# Side-chain swaps in a nanobody against a winged helix-turn-helix protein

The target was a DNA-binding winged helix-turn-helix protein from Sphingomonadales, possibly a single domain of it. The site lay mostly on strands and loops, including the C-terminal tail.

Target sequence: MYYQPMLVRPVVSIAPFSLPIPAGDPGGKTIAFGEFLAIPAARSLTRRGEPIDIGGRAFDLLIALLRRRGTIVTKQEIMRQVWPSTVVDEGNLRFQMAALRKLLGNDRDMIKTVSGRGYVLIDDRRLLG

Starting nanobody (VHH): QVQLVESGGGLAQAGGSLRLSCAASGRTDDLLLMAWFRQPPGKEREFVAAGLWLAGKTYYADSVKGRFTISRDNAKNTVYLQMNSLKPEDTAVYYCAASDRVGSLREEYFQYWGQGTQVTVSS

Predicted structure:
């Protein structure tokens, strides 16, 4: 067998020497994908350590996909998560998806459109891990 | 609910070829990953090959690389395993498997399984 049994790895903790972290909350777990590092609690995205300027809705969209990576997330589910208090149409989702894909640059193909269904974020490096 | 049916197994001589087919029916639109596994006599079931068609990628166990090819038809309902340069070690029950998610190539991550088809390779 030439694949490792652990496809999905725990996010490697980069927990710094951080004394002000509140008790009881582990704080932003780091989510690694492609060349990127996302920290949901800090609402930050870096690529190889360099900050990426990302809009709030595009970041929420990214997190919605990352938390369900490898599975199809329907347009309706994404819209409920990204716009929980606002009625929006699919044009708003398409705009944010285009913005997110542009920010991912060479890694934009990690987010696949599944016609008639929704989107799936695939990090196939994890199949080997 | 997805049903997978394998066919094409049988007896082959070492150095020969066989082509296995896996016909999928039911709610196949949700399938993201399709694979072949095999269970040699007296051994645990092991991974052989997989297709991740949305990403245009295929994966192979080292023992079959260069000899086996996974593919699918244009209608996306049938997956094939072309098995060339067969060896007696390839003797096994071959299973088609499918998943509606992309997480792992370990058998525990596959939700749907066929009944298996016997491949026997003699010296």
């Amino acid at each position: 067998m030439y694949y490792q049994p652990m496809l999905v790895r725990p996010v490697v903790s980069i927990a710094p020497f951080s004394l002000p972290i509140p008790a009881g909350d582990p704080g932003g777990k780091t989510i690694a994908f492609g060349e990127f590092l996302a920290i949901p609690a800090a609402r930050s995205l870096t690529r190889r350590g360099e900050p990426i300027d990302i809009g709030g809705r595009a970041f929420d969209l990214l997190i919605a996909l990352l938390r369900r990576r490898g599975t199809i997330v329907t347009k309706q589910e994404i819209m409920r998560q990204v716009w929980p208090s606002t009625v929006v149409d699919e044009g708003n989702l398409r705009f944010q998806m285009a913005a997110l894909r542009k920010l991912l640059g060479n890694d934009r193909d990690m987010i696949k459109t599944v016609s008639g269904r929704g989107y799936v974020l695939i990090d196939d490096r994890r199949l080997l891990g | 609910q997805v049903q997978l049916v394998e066919s094409g197994g049988g007896l082959a001589q070492a150095g020969g070829s066989l082509r296995l087919s896996c016909a999928a029916s039911g709610r196949t639109d949700d399938l993201l990953l399709m694979a072949w596994f095999r269970q040699p006599p007296g051994k645990e079931r092991e991974f052989v090959a997989a297709g991740l068609w949305l990403a245009g990628k295929t994966y192979y166990a080292d023992s079959v690389k260069g000899r086996f090819t996974i593919s699918r038809d244009n209608a996306k309902n049938t997956v094939y395993l072309q098995m060339n340069s067969l060896k007696p070690e390839d003797t096994a029950v071959y299973y088609c498997a499918a998943s509606d998610r992309v997480g792992s190539l370990r058998e525990e991550y596959f939700q749907y399984w066929g009944q298996g088809t016997q491949v026997t390779v003699s010296s």

Structures and effects on binding were all computed, not measured, with each verdict reflecting how a modelled interface was rated. Numbering is sequential along each chain and follows no antibody scheme.

In the starting binder's CDR1, D30 formed a salt bridge with target R117, and L32 rested on target I72. In CDR2, L52 and L54 lay against target I122 and K112, respectively, and K57 paired with target D124. Binder Y59 hydrogen-bonded to that aspartate and leaned on target L127 and L128. In CDR3, V102 shared a backbone hydrogen bond with target G70 and touched target I122.

## L105V

L105V was a predicted gain for binding and was carried forward. The CDR3 leucine had only grazed target L127, whereas valine nestled against L127 and L128 and formed a backbone-to-backbone hydrogen bond with L127.

The pose shifted, bringing binder L33, F47 and Y59 against target L127, L128 and D124, respectively, while binder K57 lost its packing on D124. The shorter side chain may have let the target's tail come close enough for the backbones to pair.

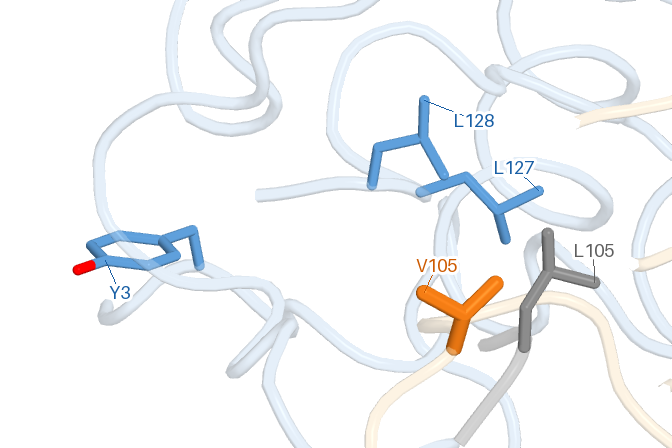
L105V beside target Y3, L127 and L128, with the old side chain gray, the new one orange and target residues blue. Dashes in these pictures mark polar contacts in a single prediction; the text counts only contacts that most of the models share.

## L32I+L54F

L32I+L54F sharply weakened predicted binding and was discarded. Binder L32 had rested on target I72 and binder L54 on target K112, but the mutant could not be placed reliably, so its contacts were unknown. Altered branching at 32 or a bulky ring at 54 could have spoiled the fit.

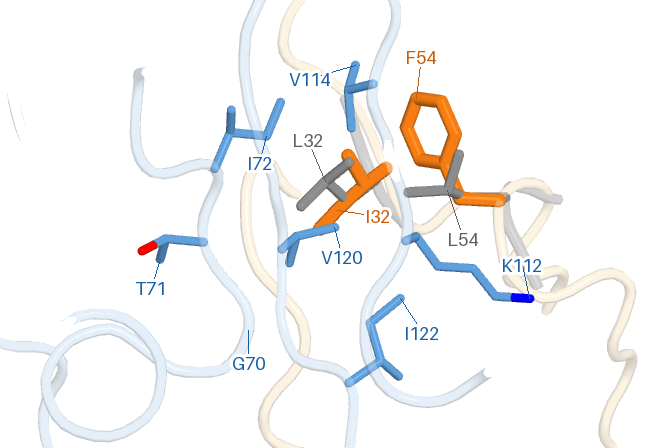
L32I+L54F laid onto the earlier pose, with target G70, T71, I72, K112, V114, V120 and I122.

## L52I

In the L52I mutant, predicted recognition of the target was about equal to that of the best design so far, and leucine stayed. Either isomer at this CDR2 position lay against target I122, although with isoleucine the pose moved and binder L33 left target L127. The hydrophobic contact apparently tolerated different branching at the same size.

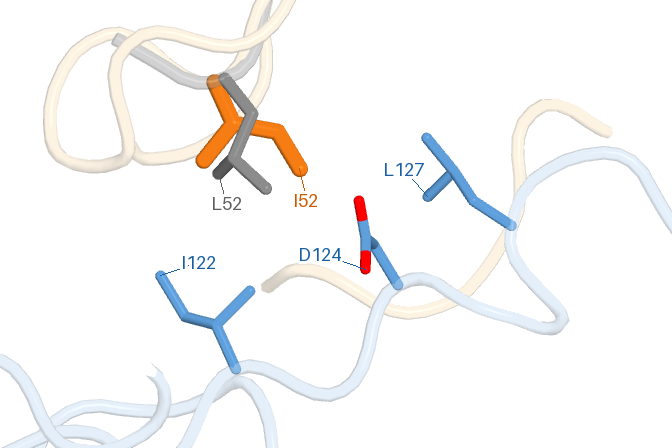
L52I with target I122, D124 and L127, the old binder laid onto the new pose.

## A55M+G103Q

When A55M+G103Q was introduced, the complex was predicted to be tighter, and both swaps were kept. In CDR2, A55 had scarcely reached target K112, while methionine stretched across K112 and I122. In CDR3, Q103 only brushed target R126 and L127, as glycine had.

A flexible, nonpolar side chain suits both an isoleucine and the hydrocarbon stem of a lysine. That offered a plausible explanation, but neither swap was tested alone.

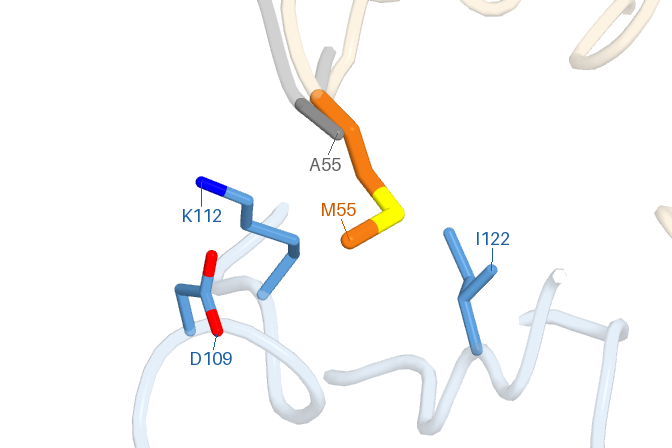
A55M with target D109, K112 and I122.

## M34D+D100E

With M34D+D100E in the binder, predicted binding went up, making this the best design so far. Neither methionine nor aspartate at CDR1 position 34 held a steady target contact. In CDR3, D100 had skimmed target G70, and E100 skimmed G70 and T71.

Elsewhere, binder L32 gained packing on target T71, binder L52 reached target D124, and binder R101 hydrogen-bonded to the backbone of target R69. Binder L54 lost a contact with target V114. The benefit may have come indirectly from loop adjustments and could not be assigned to either swap.

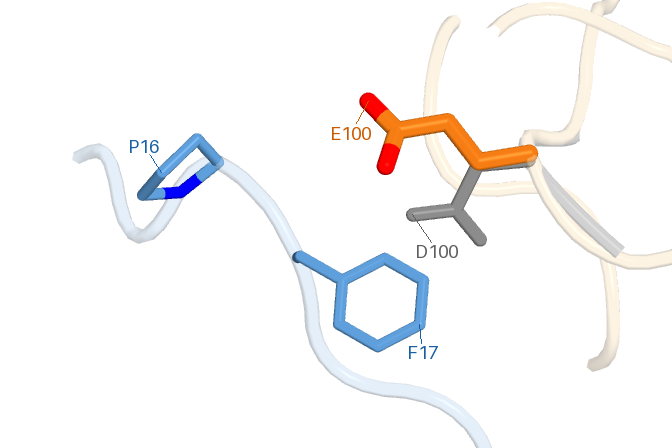
D100E with target P16 and F17, the old binder laid onto the new pose.

## E100N

The E100N mutant brought no real gain or loss in predicted binding, so glutamate remained. Asparagine made the same glancing contact with target G70 and T71, and binder L52 slipped off target D124. A negative charge at binder position 100 seemed dispensable.

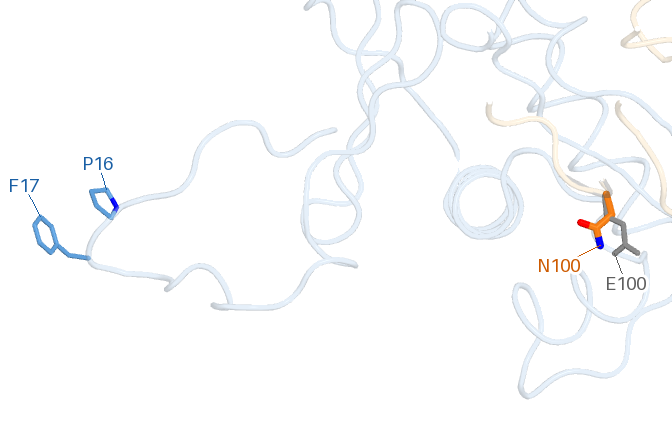
E100N with target P16 and F17.

## E100I

E100I was computed to be essentially binding-neutral and was not adopted. The pose shifted, but isoleucine stayed at the fringe of target G70 and T71. A hydrophobic side chain helps mainly when it becomes buried, and this position probably offered little burial.

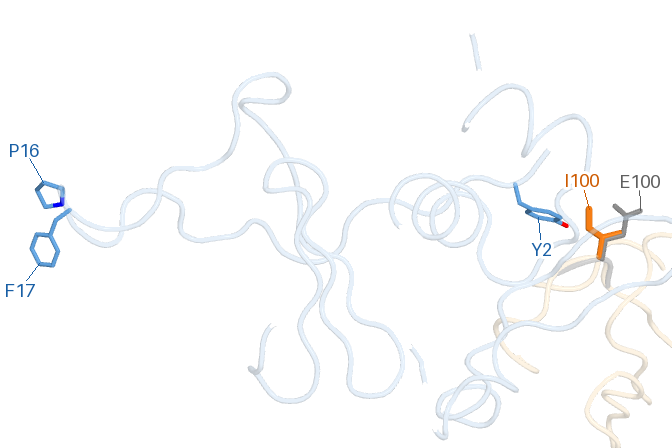
E100I with target Y2, P16 and F17.

## E100I+S104N

E100I+S104N had no appreciable effect on predicted binding, and neither swap was kept. Binder I100 again only brushed target G70 and T71. Further along CDR3, S104 had grazed target L127, whereas asparagine hydrogen-bonded to the backbone of target R126 and L127.

The pose moved, and binder L52 lost its contact with target D124. That loss, or the cost of stripping water from an amide, may have offset the new hydrogen bonding.

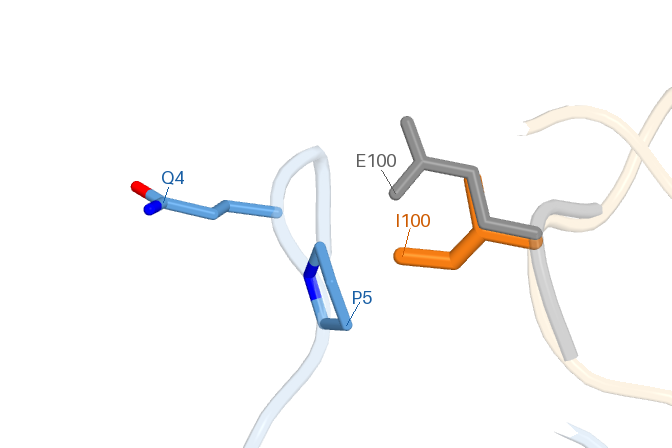
E100I with target Q4 and P5, the old binder laid onto the new pose.

## Q103K+V105L

In the Q103K+V105L mutant, predicted recognition was poorer than in the best design so far, and the pair was rejected. Binder K103, like glutamine, hardly met target R126 and L127. The restored leucine at 105 touched target L127 but gave up the backbone hydrogen bond and the packing on L128.

Binder L33, F47 and L52 came away from target L127, L128 and D124, respectively, although binder K57 gained packing on D124 and binder V102 on L127. The result agreed with the earlier preference for valine, though a lysine near the positively charged target R126 may also have contributed.

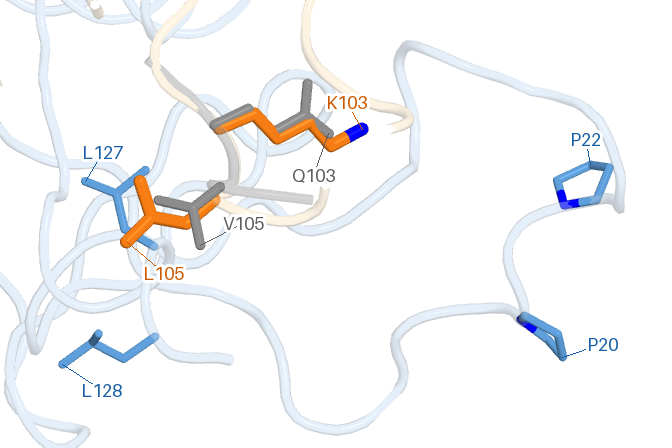
Q103K+V105L with target P20, P22, L127 and L128.

## L54K+S99A

When L54K+S99A was introduced, the modelled complex was far weaker, and both swaps were dropped. Binder L54 had lain along target K112, while S99 in CDR3 had no lasting target contact. No dependable binding geometry emerged for the mutant. Setting lysine beside lysine could have caused repulsion, but an effect of S99A on loop shape could not be excluded.

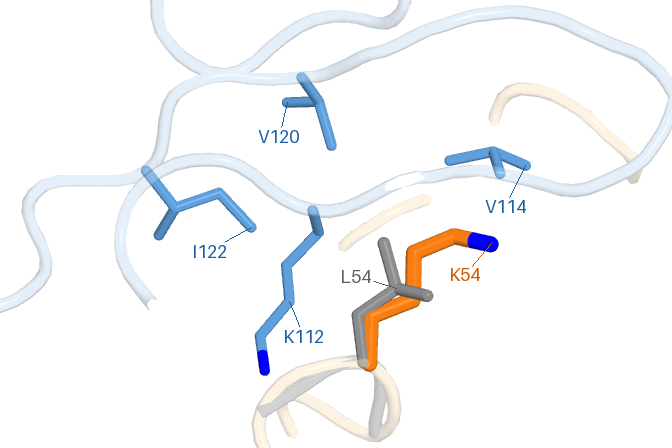
L54K laid onto the earlier pose, with target K112, V114, V120 and I122.

## L52Y+Y112I

With L52Y+Y112I in the binder, predicted binding went down steeply, and the pair was set aside. Binder L52 had fitted against target I122 and D124, whereas binder Y112, in CDR3, had no stable contact with the target. The mutant's placement was too uncertain to read new contacts. Tyrosine may have been too large at 52, or losing the ring at 112 may have unsettled CDR3.

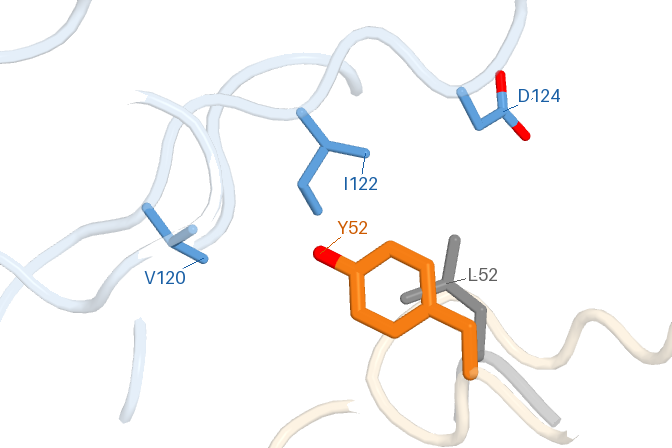
L52Y with target V120, I122 and D124.

## Y59Q

The Y59Q mutant was one to drop, as it was predicted to bind far worse. The CDR2 tyrosine had hydrogen-bonded to target D124 while covering target L127 and L128. Glutamine retained only the L128 contact.

As the pose shifted, binder D29 lost a backbone hydrogen bond to target R117, and binder F47 and L52 left target L128 and D124. Binder K57 gained packing on D124. Although glutamine can form hydrogen bonds, it apparently could not replace a rigid ring that served the aspartate and the leucines at once.

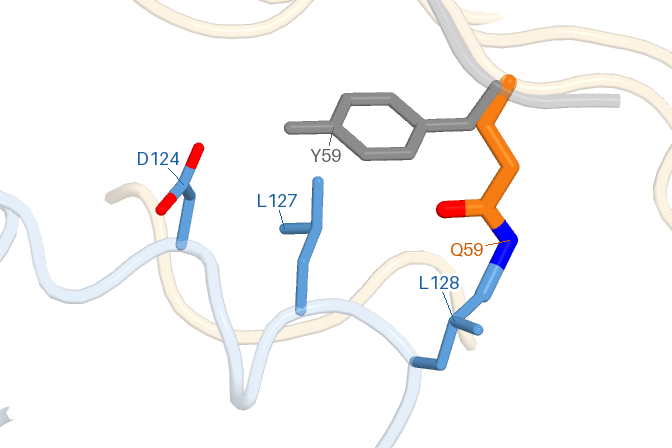
Y59Q with target D124, L127 and L128.

## Q111D

Q111D was about neutral for predicted binding and was not carried forward. Neither residue at this CDR3 position engaged the target steadily, which probably explained why the added charge mattered so little.

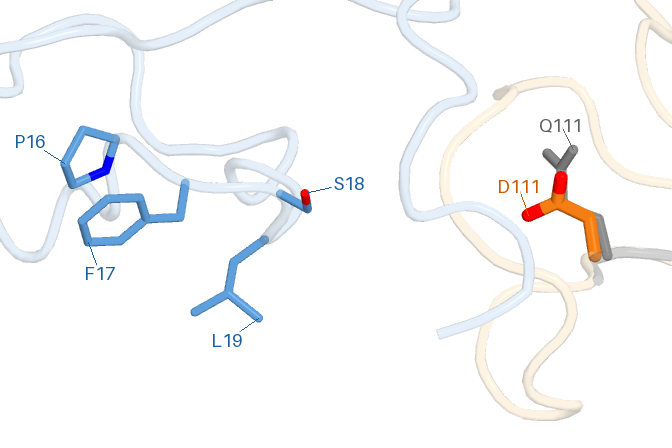
Q111D with target P16, F17, S18 and L19.

## L54I+E100M

L54I+E100M had little or no effect on computed binding, and the best design so far stood. Binder I54 preserved the packing on target K112, and binder M100 only skirted target G70 and T71. The pose moved, and binder L52 parted from target D124. Position 54 appeared to accept another aliphatic residue of the same size.

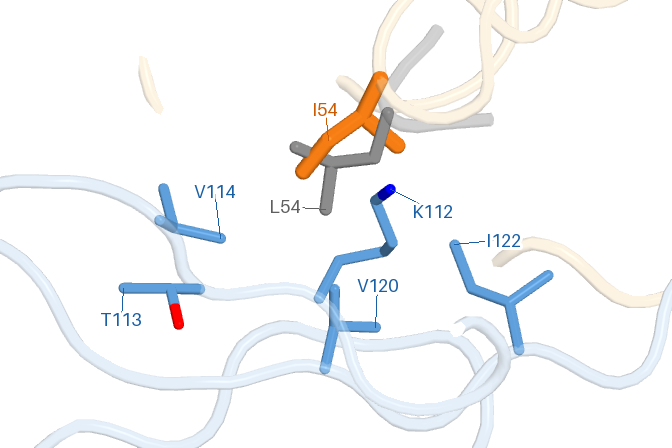
L54I with target K112, T113, V114, V120 and I122.

## L32Y+V105F

In the L32Y+V105F mutant, predicted recognition was much poorer than in the best design so far, and neither swap was retained. Binder Y32 kept leucine's contact with target I72, lost T71 and hydrogen-bonded to target R117. Binder F105 preserved valine's backbone bond to target L127 and its packing on L127 and L128.

In the shifted pose, binder L54, M55 and V102 gained contacts with target I122, D124 and L127, respectively. However, binder D29 lost its backbone bond to target R117, and binder L33 and F47 left the tail leucines. One or both rings may have displaced their neighbours while making reasonable contacts of their own.

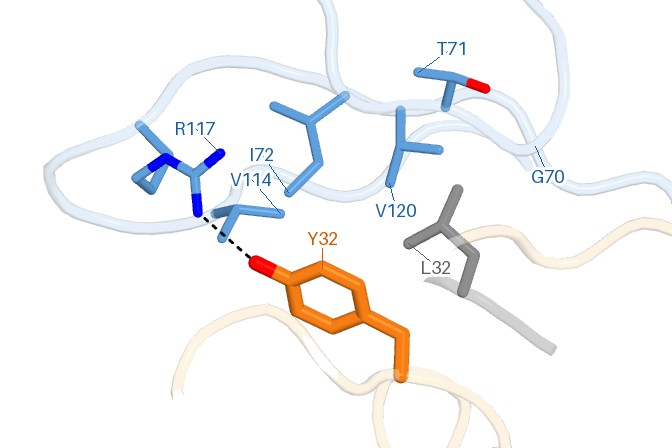
L32Y with target G70, T71, I72, V114, R117 and V120.

## The final design and what the target wanted

The best design overall carried M34D+A55M+D100E+G103Q+L105V. Its interface was modelled with confidence, and it was predicted to bind far better than the starting nanobody.

Final sequence: QVQLVESGGGLAQAGGSLRLSCAASGRTDDLLLDAWFRQPPGKEREFVAAGLWLMGKTYYADSVKGRFTISRDNAKNTVYLQMNSLKPEDTAVYYCAASERVQSVREEYFQYWGQGTQVTVSS

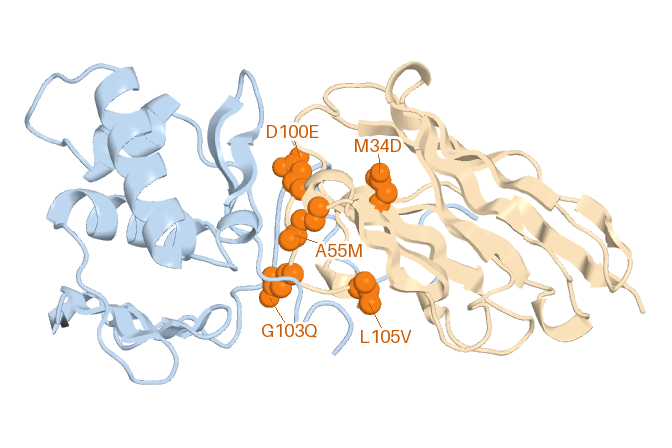
The final complex, with the target pale blue, the binder pale orange and side chains that differ from the start as orange spheres.

The predictions favored a close fit around the target's tail, from D124 to L128. The clearest evidence was for tyrosine at binder position 59 over glutamine, and compact valine at 105 over leucine. Binder L33 and framework F47 added hydrophobic packing there, and K57 supplied a salt bridge.

Across target I72, K112 and I122, the favored binder residues were medium-sized and nonpolar: leucine at 32, leucine or isoleucine at 52 and 54, and methionine at 55, which arrived together with Q103. Binder D29 and D30 held target R117, while binder R101 and V102 bonded to the backbone of target R69 and G70, although these positions were never varied. Binder positions 100 and 111 tolerated change.

The predictions argued against removing the ring at binder position 59. They also suggested avoiding aromatics at 32, 52, 54 and 105 and lysine at 54, though each of those was tried only alongside another swap.